# Designing a nanobody against DNA polymerase V

This site on DNA polymerase V from Enterobacteriaceae poses a mixed chemical problem. Its helices carry charged side chains, many of them basic, while a loop offers aromatic rings, a proline and polar groups. A binder must cover nonpolar surface while replacing the hydrogen bonds that polar groups lose when water is displaced.

Target sequence, possibly a single domain: MPRKSEVGAAFRAAIELNPKGYKCLRTTDFVRELRARNWPFNNSDANAWIRRYQPDFVDKTEGEGDNRYWILRNMGRVH

Starting nanobody: EVQLVESGGGLVQAGGSLRLSCAASGFTVSTANSYWYRQAPGKEREWVAAIFSDGDIDYADSVKGRFTISRDNSKNTVYLQMNSLKPEDTAVYYCNVLRLRDGYPLGDYWGQGTQVTVSS

Modelled complex:
């Protein structure tokens, strides 16, 4: 069984900053990092993992398909 | 009890073919992701092929076009058809099954492995 920390490391390695400075990733970037660690997920499994283990990342994809665009919501924002 | 039993390994000349089998018991193979890995002497274990529970299939670049993974649900068995074999394909081949629910790992199971040797 892949350890949560090993999948988490692949997820963190896939994170980039968008032009506004928010942390983001594409599903395929996460899959690429997992494959590099000898742990192939498909996009469907990767998206399910993000939904379950990274609930602060929001799917902001425009359009259909399983290569989703995930953005860390602004958790530091104060109202 | 979950068990995975690989078979079909052996010695083959370069350019030849083998079909590996992974017979599963204790769970339904179509509900899980199934993988083939291989490990050559002195090297790290590497992923070779996957067939996912949703039917999606993927291969490592080194075997794409030569190897075919498939599943026979009536026999609860996963296969790896290996064609155009090369000496660098020589390794112990392992069946691996990962059971997931919504990305949550329920179980990760490995077979004992089967030796494939490709002579030049």
């Amino acid at each position: 069984m892949p350890r949560k920390s090993e999948v988490g490391a692949a997820f963190r390695a896939a994170i980039e900053l968008n032009p506004k400075g928010y942390k983001c990733l594409r599903t395929t970037d996460f899959v690429r990092e997992l494959r590099a660690r000898n742990w192939p997920f498909n996009n469907s499994d990767a998206n399910a993992w993000i939904r379950r283990y990274q609930p602060d990342f929001v799917d902001k994809t425009e359009g259909e398909g399983d290569n989703r665009y995930w953005i860390l919501r602004n958790m530091g924002r104060v109202h | 009890e979950v068990q995975l039993v690989e078979s079909g390994g052996g010695l083959v000349q370069a350019g030849g073919s083998l079909r590996l089998s992974c017979a599963a018991s204790g769970f339904t193979v179509s509900t899980a992701n199934s993988y083939w890995y291989r490990q050559a002497p002195g090297k790290e274990r590497e992923w070779v092929a996957a067939i996912f529970s949703d039917g999606d299939i993927d291969y490592a670049d080194s075997v794409k076009g030569r190897f075919t993974i498939s599943r026979d649900n009536s026999k609860n068995t996963v296969y790896l058809q290996m064609n155009s074999l090369k000496p660098e394909d020589t390794a112990v081949y392992y069946c691996n099954v990962l059971r997931l629910r919504d990305g949550y790992p329920l179980g990760d199971y490995w077979g004992q492995g089967t030796q494939v040797t490709v002579s030049s």

Numbering is sequential along each chain and follows no antibody scheme. All structures and outcomes are computed rather than measured, with each effect derived by comparing predicted interfaces.

At the start, the nanobody's CDR1, CDR2 and framework surround the target loop from N38 to N42, while CDR3 reaches target M1, W39, D45, R52 and Y53. Each mutant is made from and compared with the incumbent, the best design so far. All changes are in the binder.

## Y35H, D102G and D108T

With Y35H, D102G and D108T, predicted binding goes down sharply. In the incumbent, binder Y35 rests against target P40 and hydrogen-bonds to its backbone, and binder D108 does likewise with target M1. Binder D102 only grazes target A48, W49 and R52. The mutant has no reliable pose, and the loss cannot be assigned to one change.

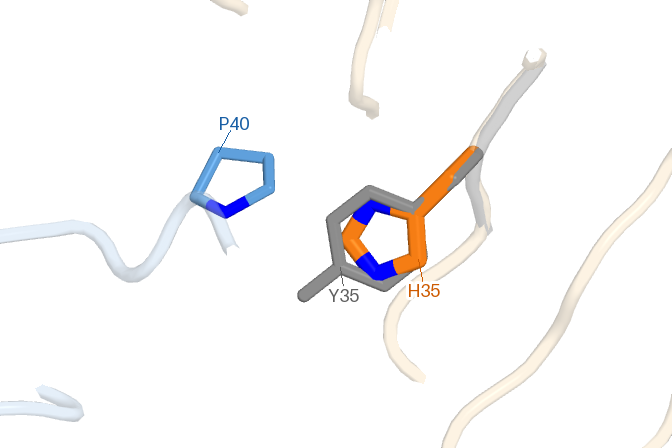
Y35H laid onto the incumbent's pose, with the old side chain gray, the new one orange and target P40 blue. Only one of the repeated predictions is pictured each time, with dashes for its possible hydrogen bonds; the text follows the consensus of the predictions, so the two can differ.

## L100Y

The L100Y mutant likely binds more loosely than the incumbent. L100 in CDR3 lies against target D45. A larger, more rigid ring may fit poorly there, but the modelled complex is too uncertain to show this.

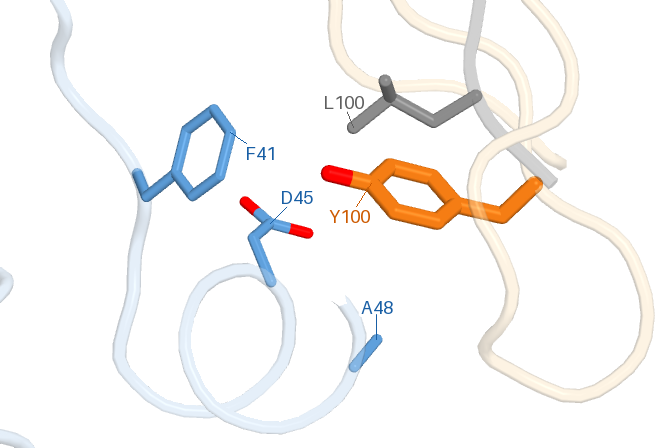
L100Y beside target F41, D45 and A48.

## P105L

Given P105L, the mutant is expected to far surpass the incumbent in binding. The CDR3 proline only brushes target Y53, whereas leucine packs against target M1. Leucine offers more nonpolar reach and frees the backbone, which may let the loop settle better.

Elsewhere, binder Y37 gains contact with target W39 as binder L98 loses it, and binder D108 loses its hydrogen bond to M1. Target R35 gains a salt bridge from binder D61, though the like charge of binder K64 also comes close. P105L is carried forward.

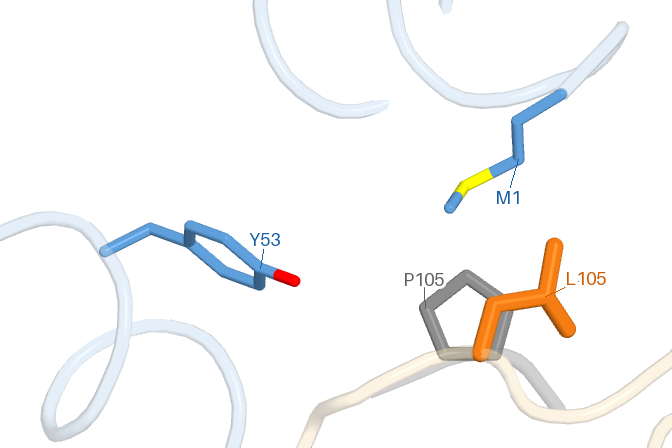
P105L with target M1 and Y53.

## F52Y, D56E and Y104A

Adding F52Y, D56E and Y104A should make binding tighter. In CDR2, Y52 keeps the ring's contacts with target F41 and N42 but not P40, and E56 preserves the hydrogen bond to N42. In CDR3, A104 still meets target R52 despite its small size, and L105 gains packing against target R3. Trimming position 104 may let CDR3 adjust, but no change is tested alone. All three enter the incumbent.

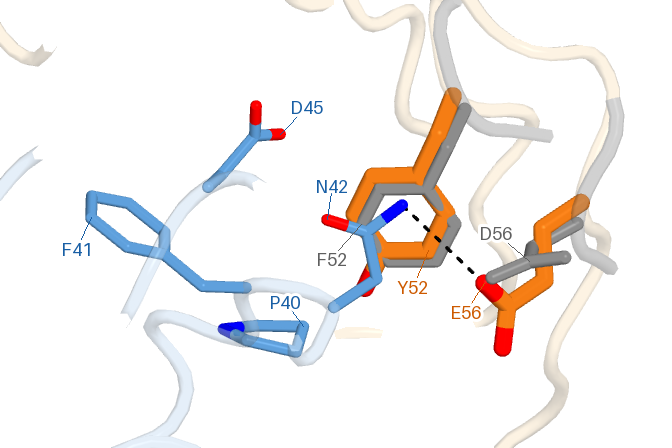
F52Y and D56E with target P40, F41, N42 and D45.

## D108S

With D108S, predicted binding drops steeply. Binder D108 now lies against target R3 and forms a salt bridge with it, while the short, neutral serine holds no lasting contact. Losing this charge pair is the likely cause, although binder Y59 and D61 also release target R35.

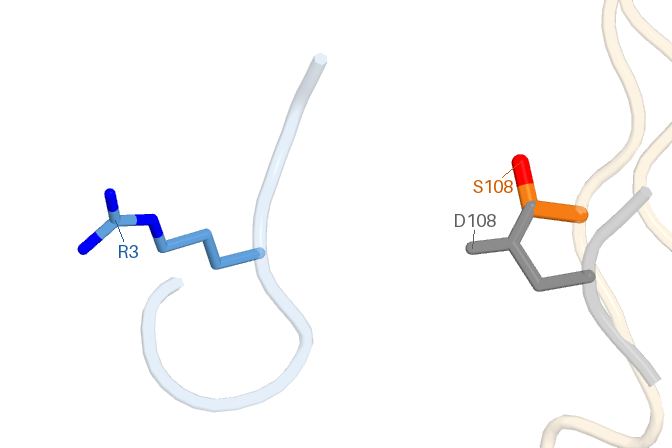
D108S beside target R3.

## Y52P

The Y52P mutant is likely a far looser binder than the incumbent. The tyrosine covers target F41 and N42. Proline removes that broad surface and constrains the CDR2 backbone. Either effect could matter, and no dependable pose emerges to separate them.

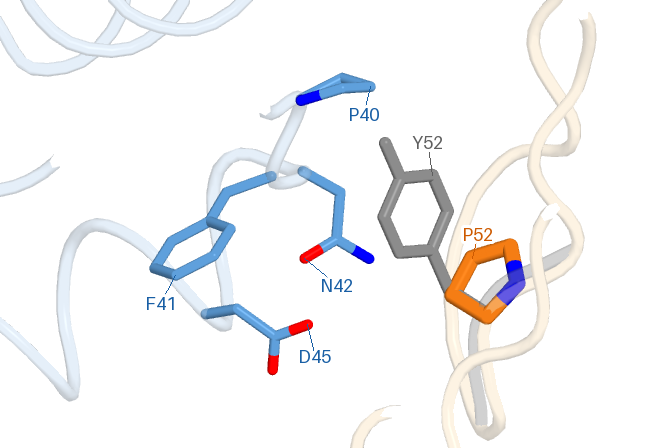
Y52P laid onto the incumbent's pose, near target P40, F41, N42 and D45.

## D58Q

Given D58Q, the mutant is expected to roughly equal the incumbent in binding. The salt bridge from CDR2 to target R35 becomes a hydrogen bond, while contacts elsewhere are both gained and lost. A neutral polar partner seems sufficient here, perhaps because binder D61 still pairs with that arginine. The incumbent keeps D58.

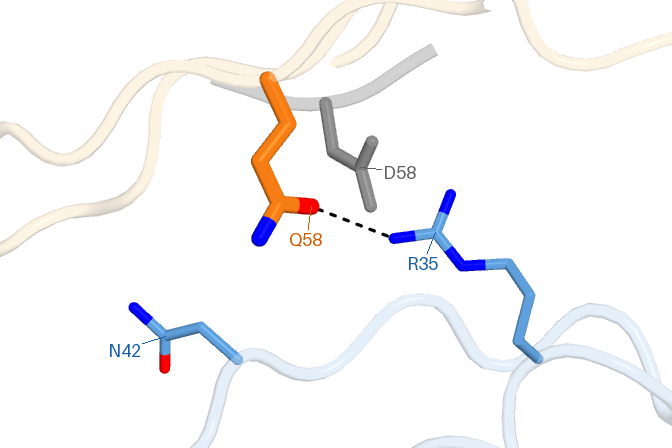
D58Q with target R35 and N42.

## N96G

Introducing N96G should weaken binding. N96, at the base of CDR3, hydrogen-bonds to target R3, and glycine has no side chain to do so. Binder L98 also loses its packing against R3, suggesting that several neighbours hold this arginine together.

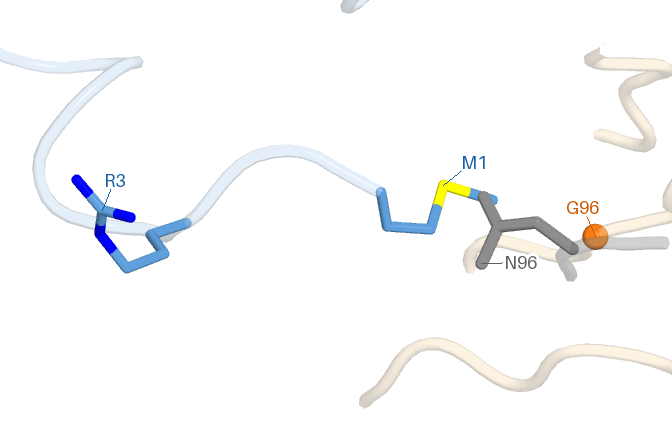
N96G near target M1 and R3.

## A104Y, L105P and D108S

With A104Y, L105P and D108S, modelled binding falls sharply. Binder position 104 trades target R52 for Y53. Position 105 gives up target R3 and K4 for a glancing contact with Y53, and S108 touches target M1 instead of pairing with R3. Binder N96 and L98 lose R3 too. Releasing this arginine plausibly explains the result, though D108S alone is already very costly.

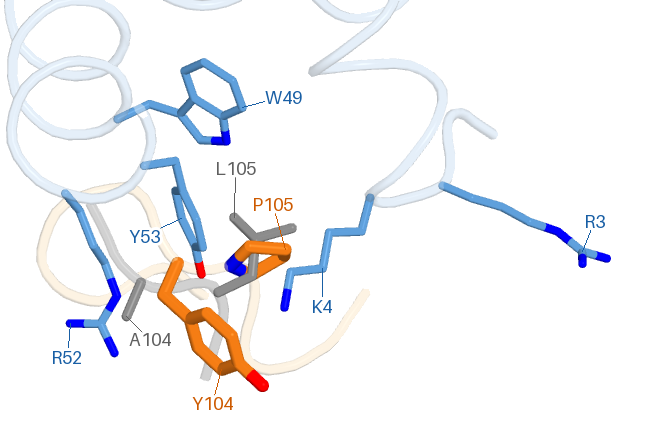
A104Y and L105P with target R3, K4, W49, R52 and Y53.

## N33L

The N33L mutant likely binds on par with the incumbent. In CDR1, a hydrogen bond to target D45 gives way to packing against target F41 and D45. Binder S53 picks up hydrogen bonds to D45, which may compensate by keeping the carboxylate satisfied. The change is not kept.

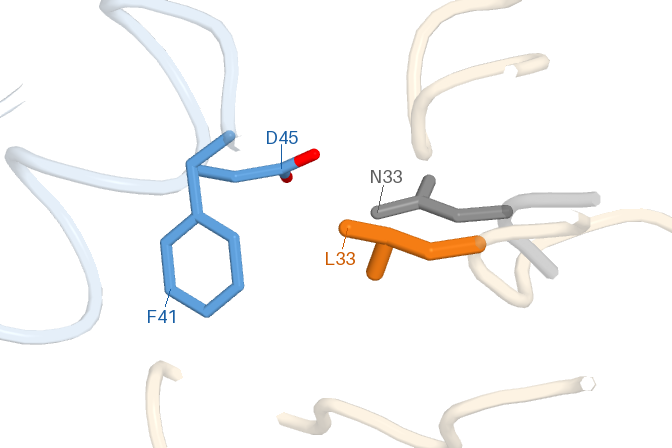
N33L beside target F41 and D45.

## Y52K

Given Y52K, the mutant is expected to fall far short of the incumbent in binding. A flexible, positive chain replaces the ring that lies against target F41 and N42, and the complex cannot be placed with confidence. Lysine lacks proline's backbone constraint, so the two results together point to the missing ring.

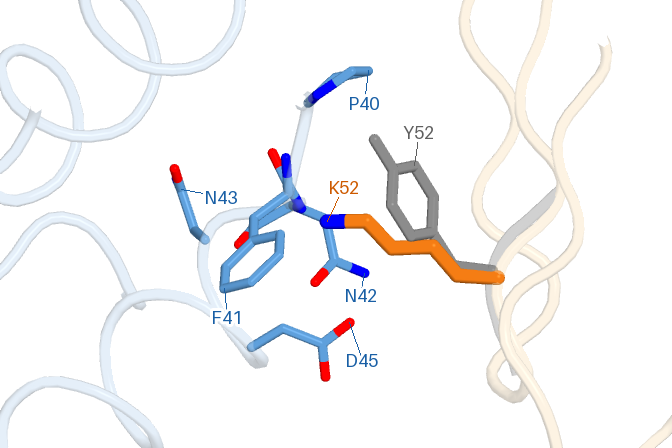
Y52K laid onto the incumbent's pose, near target P40, F41, N42, N43 and D45.

## D58A, A104E and D108S

Adding D58A, A104E and D108S should make binding much weaker. Binder E104 gains a salt bridge with target R52, but A58 and S108 give up those with target R35 and R3. The new pair apparently cannot offset the losses. Because D108S is present, the separate effects of D58A and A104E remain unknown.

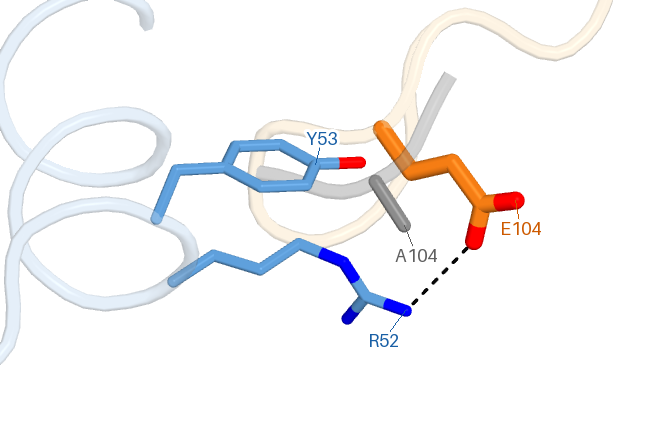
A104E with target R52 and Y53.

## D54T, D58S and A104N

With D54T, D58S and A104N, predicted binding goes down a long way. Binder N104 keeps contact with target R52 and adds a hydrogen bond to target Y53. In CDR2, however, the hydrogen bond from position 54 to target N42 and the salt bridge from position 58 to target R35 both fade to marginal contacts. Small hydroxyl side chains may be poor substitutes for these carboxylates, although neither change is isolated.

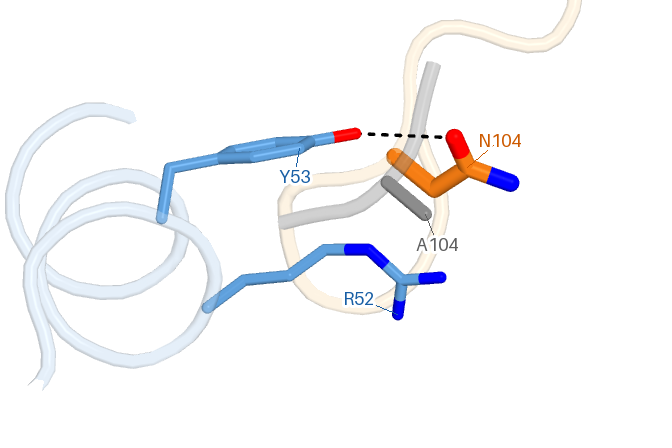
A104N with target R52 and Y53.

## Y35V, Y52V and L105K

The mutant carrying Y35V, Y52V and L105K likely binds far more loosely than the incumbent. The valines remove two rings that cover target P40, F41 and N42, and lysine puts positive charge where leucine meets target R3 and K4. Lost packing and repulsion are both plausible, but there is no trustworthy pose to check them against.

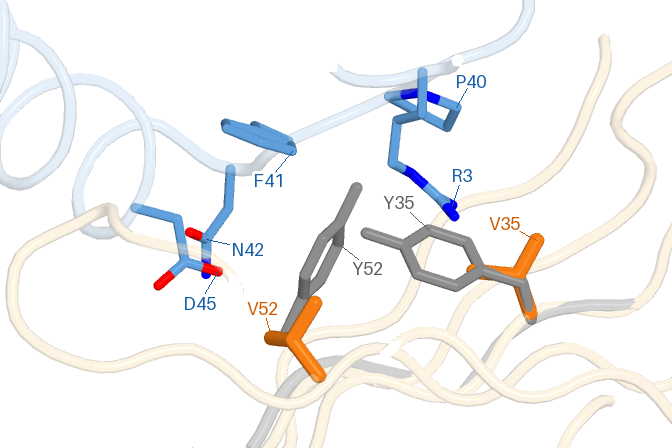
Y52V and Y35V laid onto the incumbent's pose, with target R3, P40, F41, N42 and D45.

## Y52E, D58N and N96R

Given Y52E, D58N and N96R, binding is expected to fall far below the incumbent's. The binder loses its ring over target F41 and a negative charge beside target R35, and an arginine replaces a hydrogen-bond partner of target R3. The new contacts are unresolved. Earlier mutants cast more suspicion on the lost ring than on the amide at position 58, and like-charge repulsion may add to the cost.

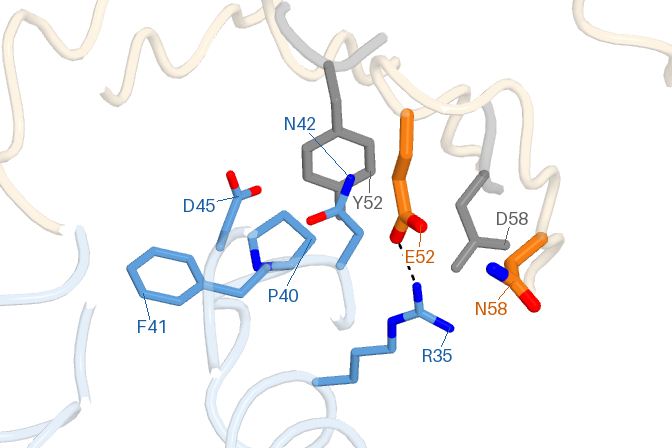
Y52E and D58N with target R35, P40, F41, N42 and D45.

## Y35F, D54I and D108N

Introducing Y35F, D54I and D108N should weaken binding greatly. Each alters a polar contact group on the binder: the hydroxyl facing the backbone of target P40, the carboxylate bonded to target N42, and the charge paired with target R3. Side-chain sizes change little, which suggests that polar chemistry matters, but the pose is uncertain and no single cause can be named.

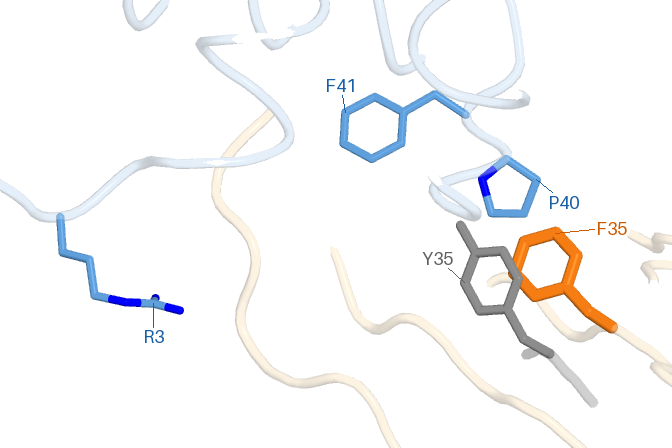
Y35F near target R3, P40 and F41.

## D54L

With D54L, predicted binding declines sharply. Binder D54 hydrogen-bonds to target N42, whereas leucine finds no steady partner. Binder W47 and Y59 also lose backbone hydrogen bonds to target N38 and R35, despite some gains elsewhere. This position appears to need a well-placed acceptor for the target's amide, consistent with the mutants containing threonine or isoleucine here.

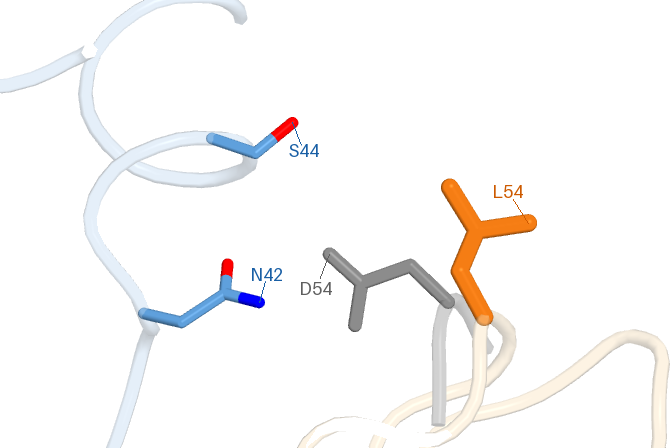
D54L beside target N42 and S44.

## The final design: F52Y, D56E, Y104A and P105L

The best design overall carries these four changes and is predicted to bind far better than the start, with a confidently modelled interface.

Final sequence: EVQLVESGGGLVQAGGSLRLSCAASGFTVSTANSYWYRQAPGKEREWVAAIYSDGEIDYADSVKGRFTISRDNSKNTVYLQMNSLKPEDTAVYYCNVLRLRDGALLGDYWGQGTQVTVSS

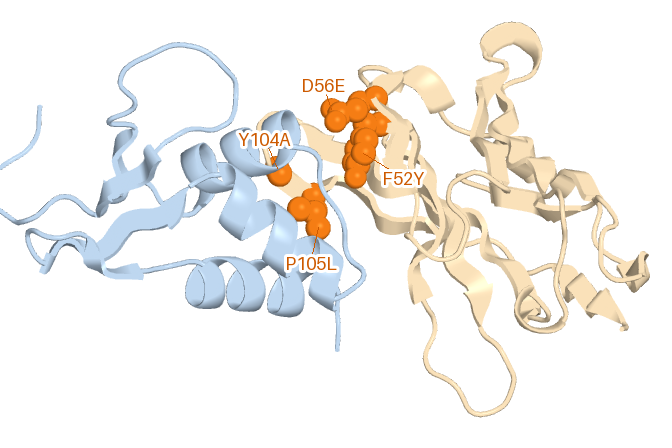
The whole final complex, with the target pale blue, the binder pale orange and the side chains that differ from the start as orange spheres.

## What this target wants from a binder

Around target R3 and K4, the predictions favor charge pairing supported by packing. Binder D108 supplies the acid, N96 a hydrogen bond, and L98 and L105 the nonpolar surface. Leucine at 105 is strongly preferred to proline.

Along the target loop, they favor an aromatic ring at binder position 52 over target F41 and N42, and aspartate at binder position 54 to bond with N42. Binder Y35 is worth preserving against target P40, although it is only changed in combination. Framework Y37, W47 and W110 also contact this loop but are untested.

Other binder positions look more tolerant. Position 58 can meet target R35 with aspartate or glutamine, position 33 accepts asparagine or leucine, and position 104 needs no large ring.

The predictions argue against removing the ring at binder position 52, the acids at 54 and 108 or the side chain at 96, and against tyrosine at 100. In these mutants, new contacts with target R52 or Y53 do not make up for losing those core interactions.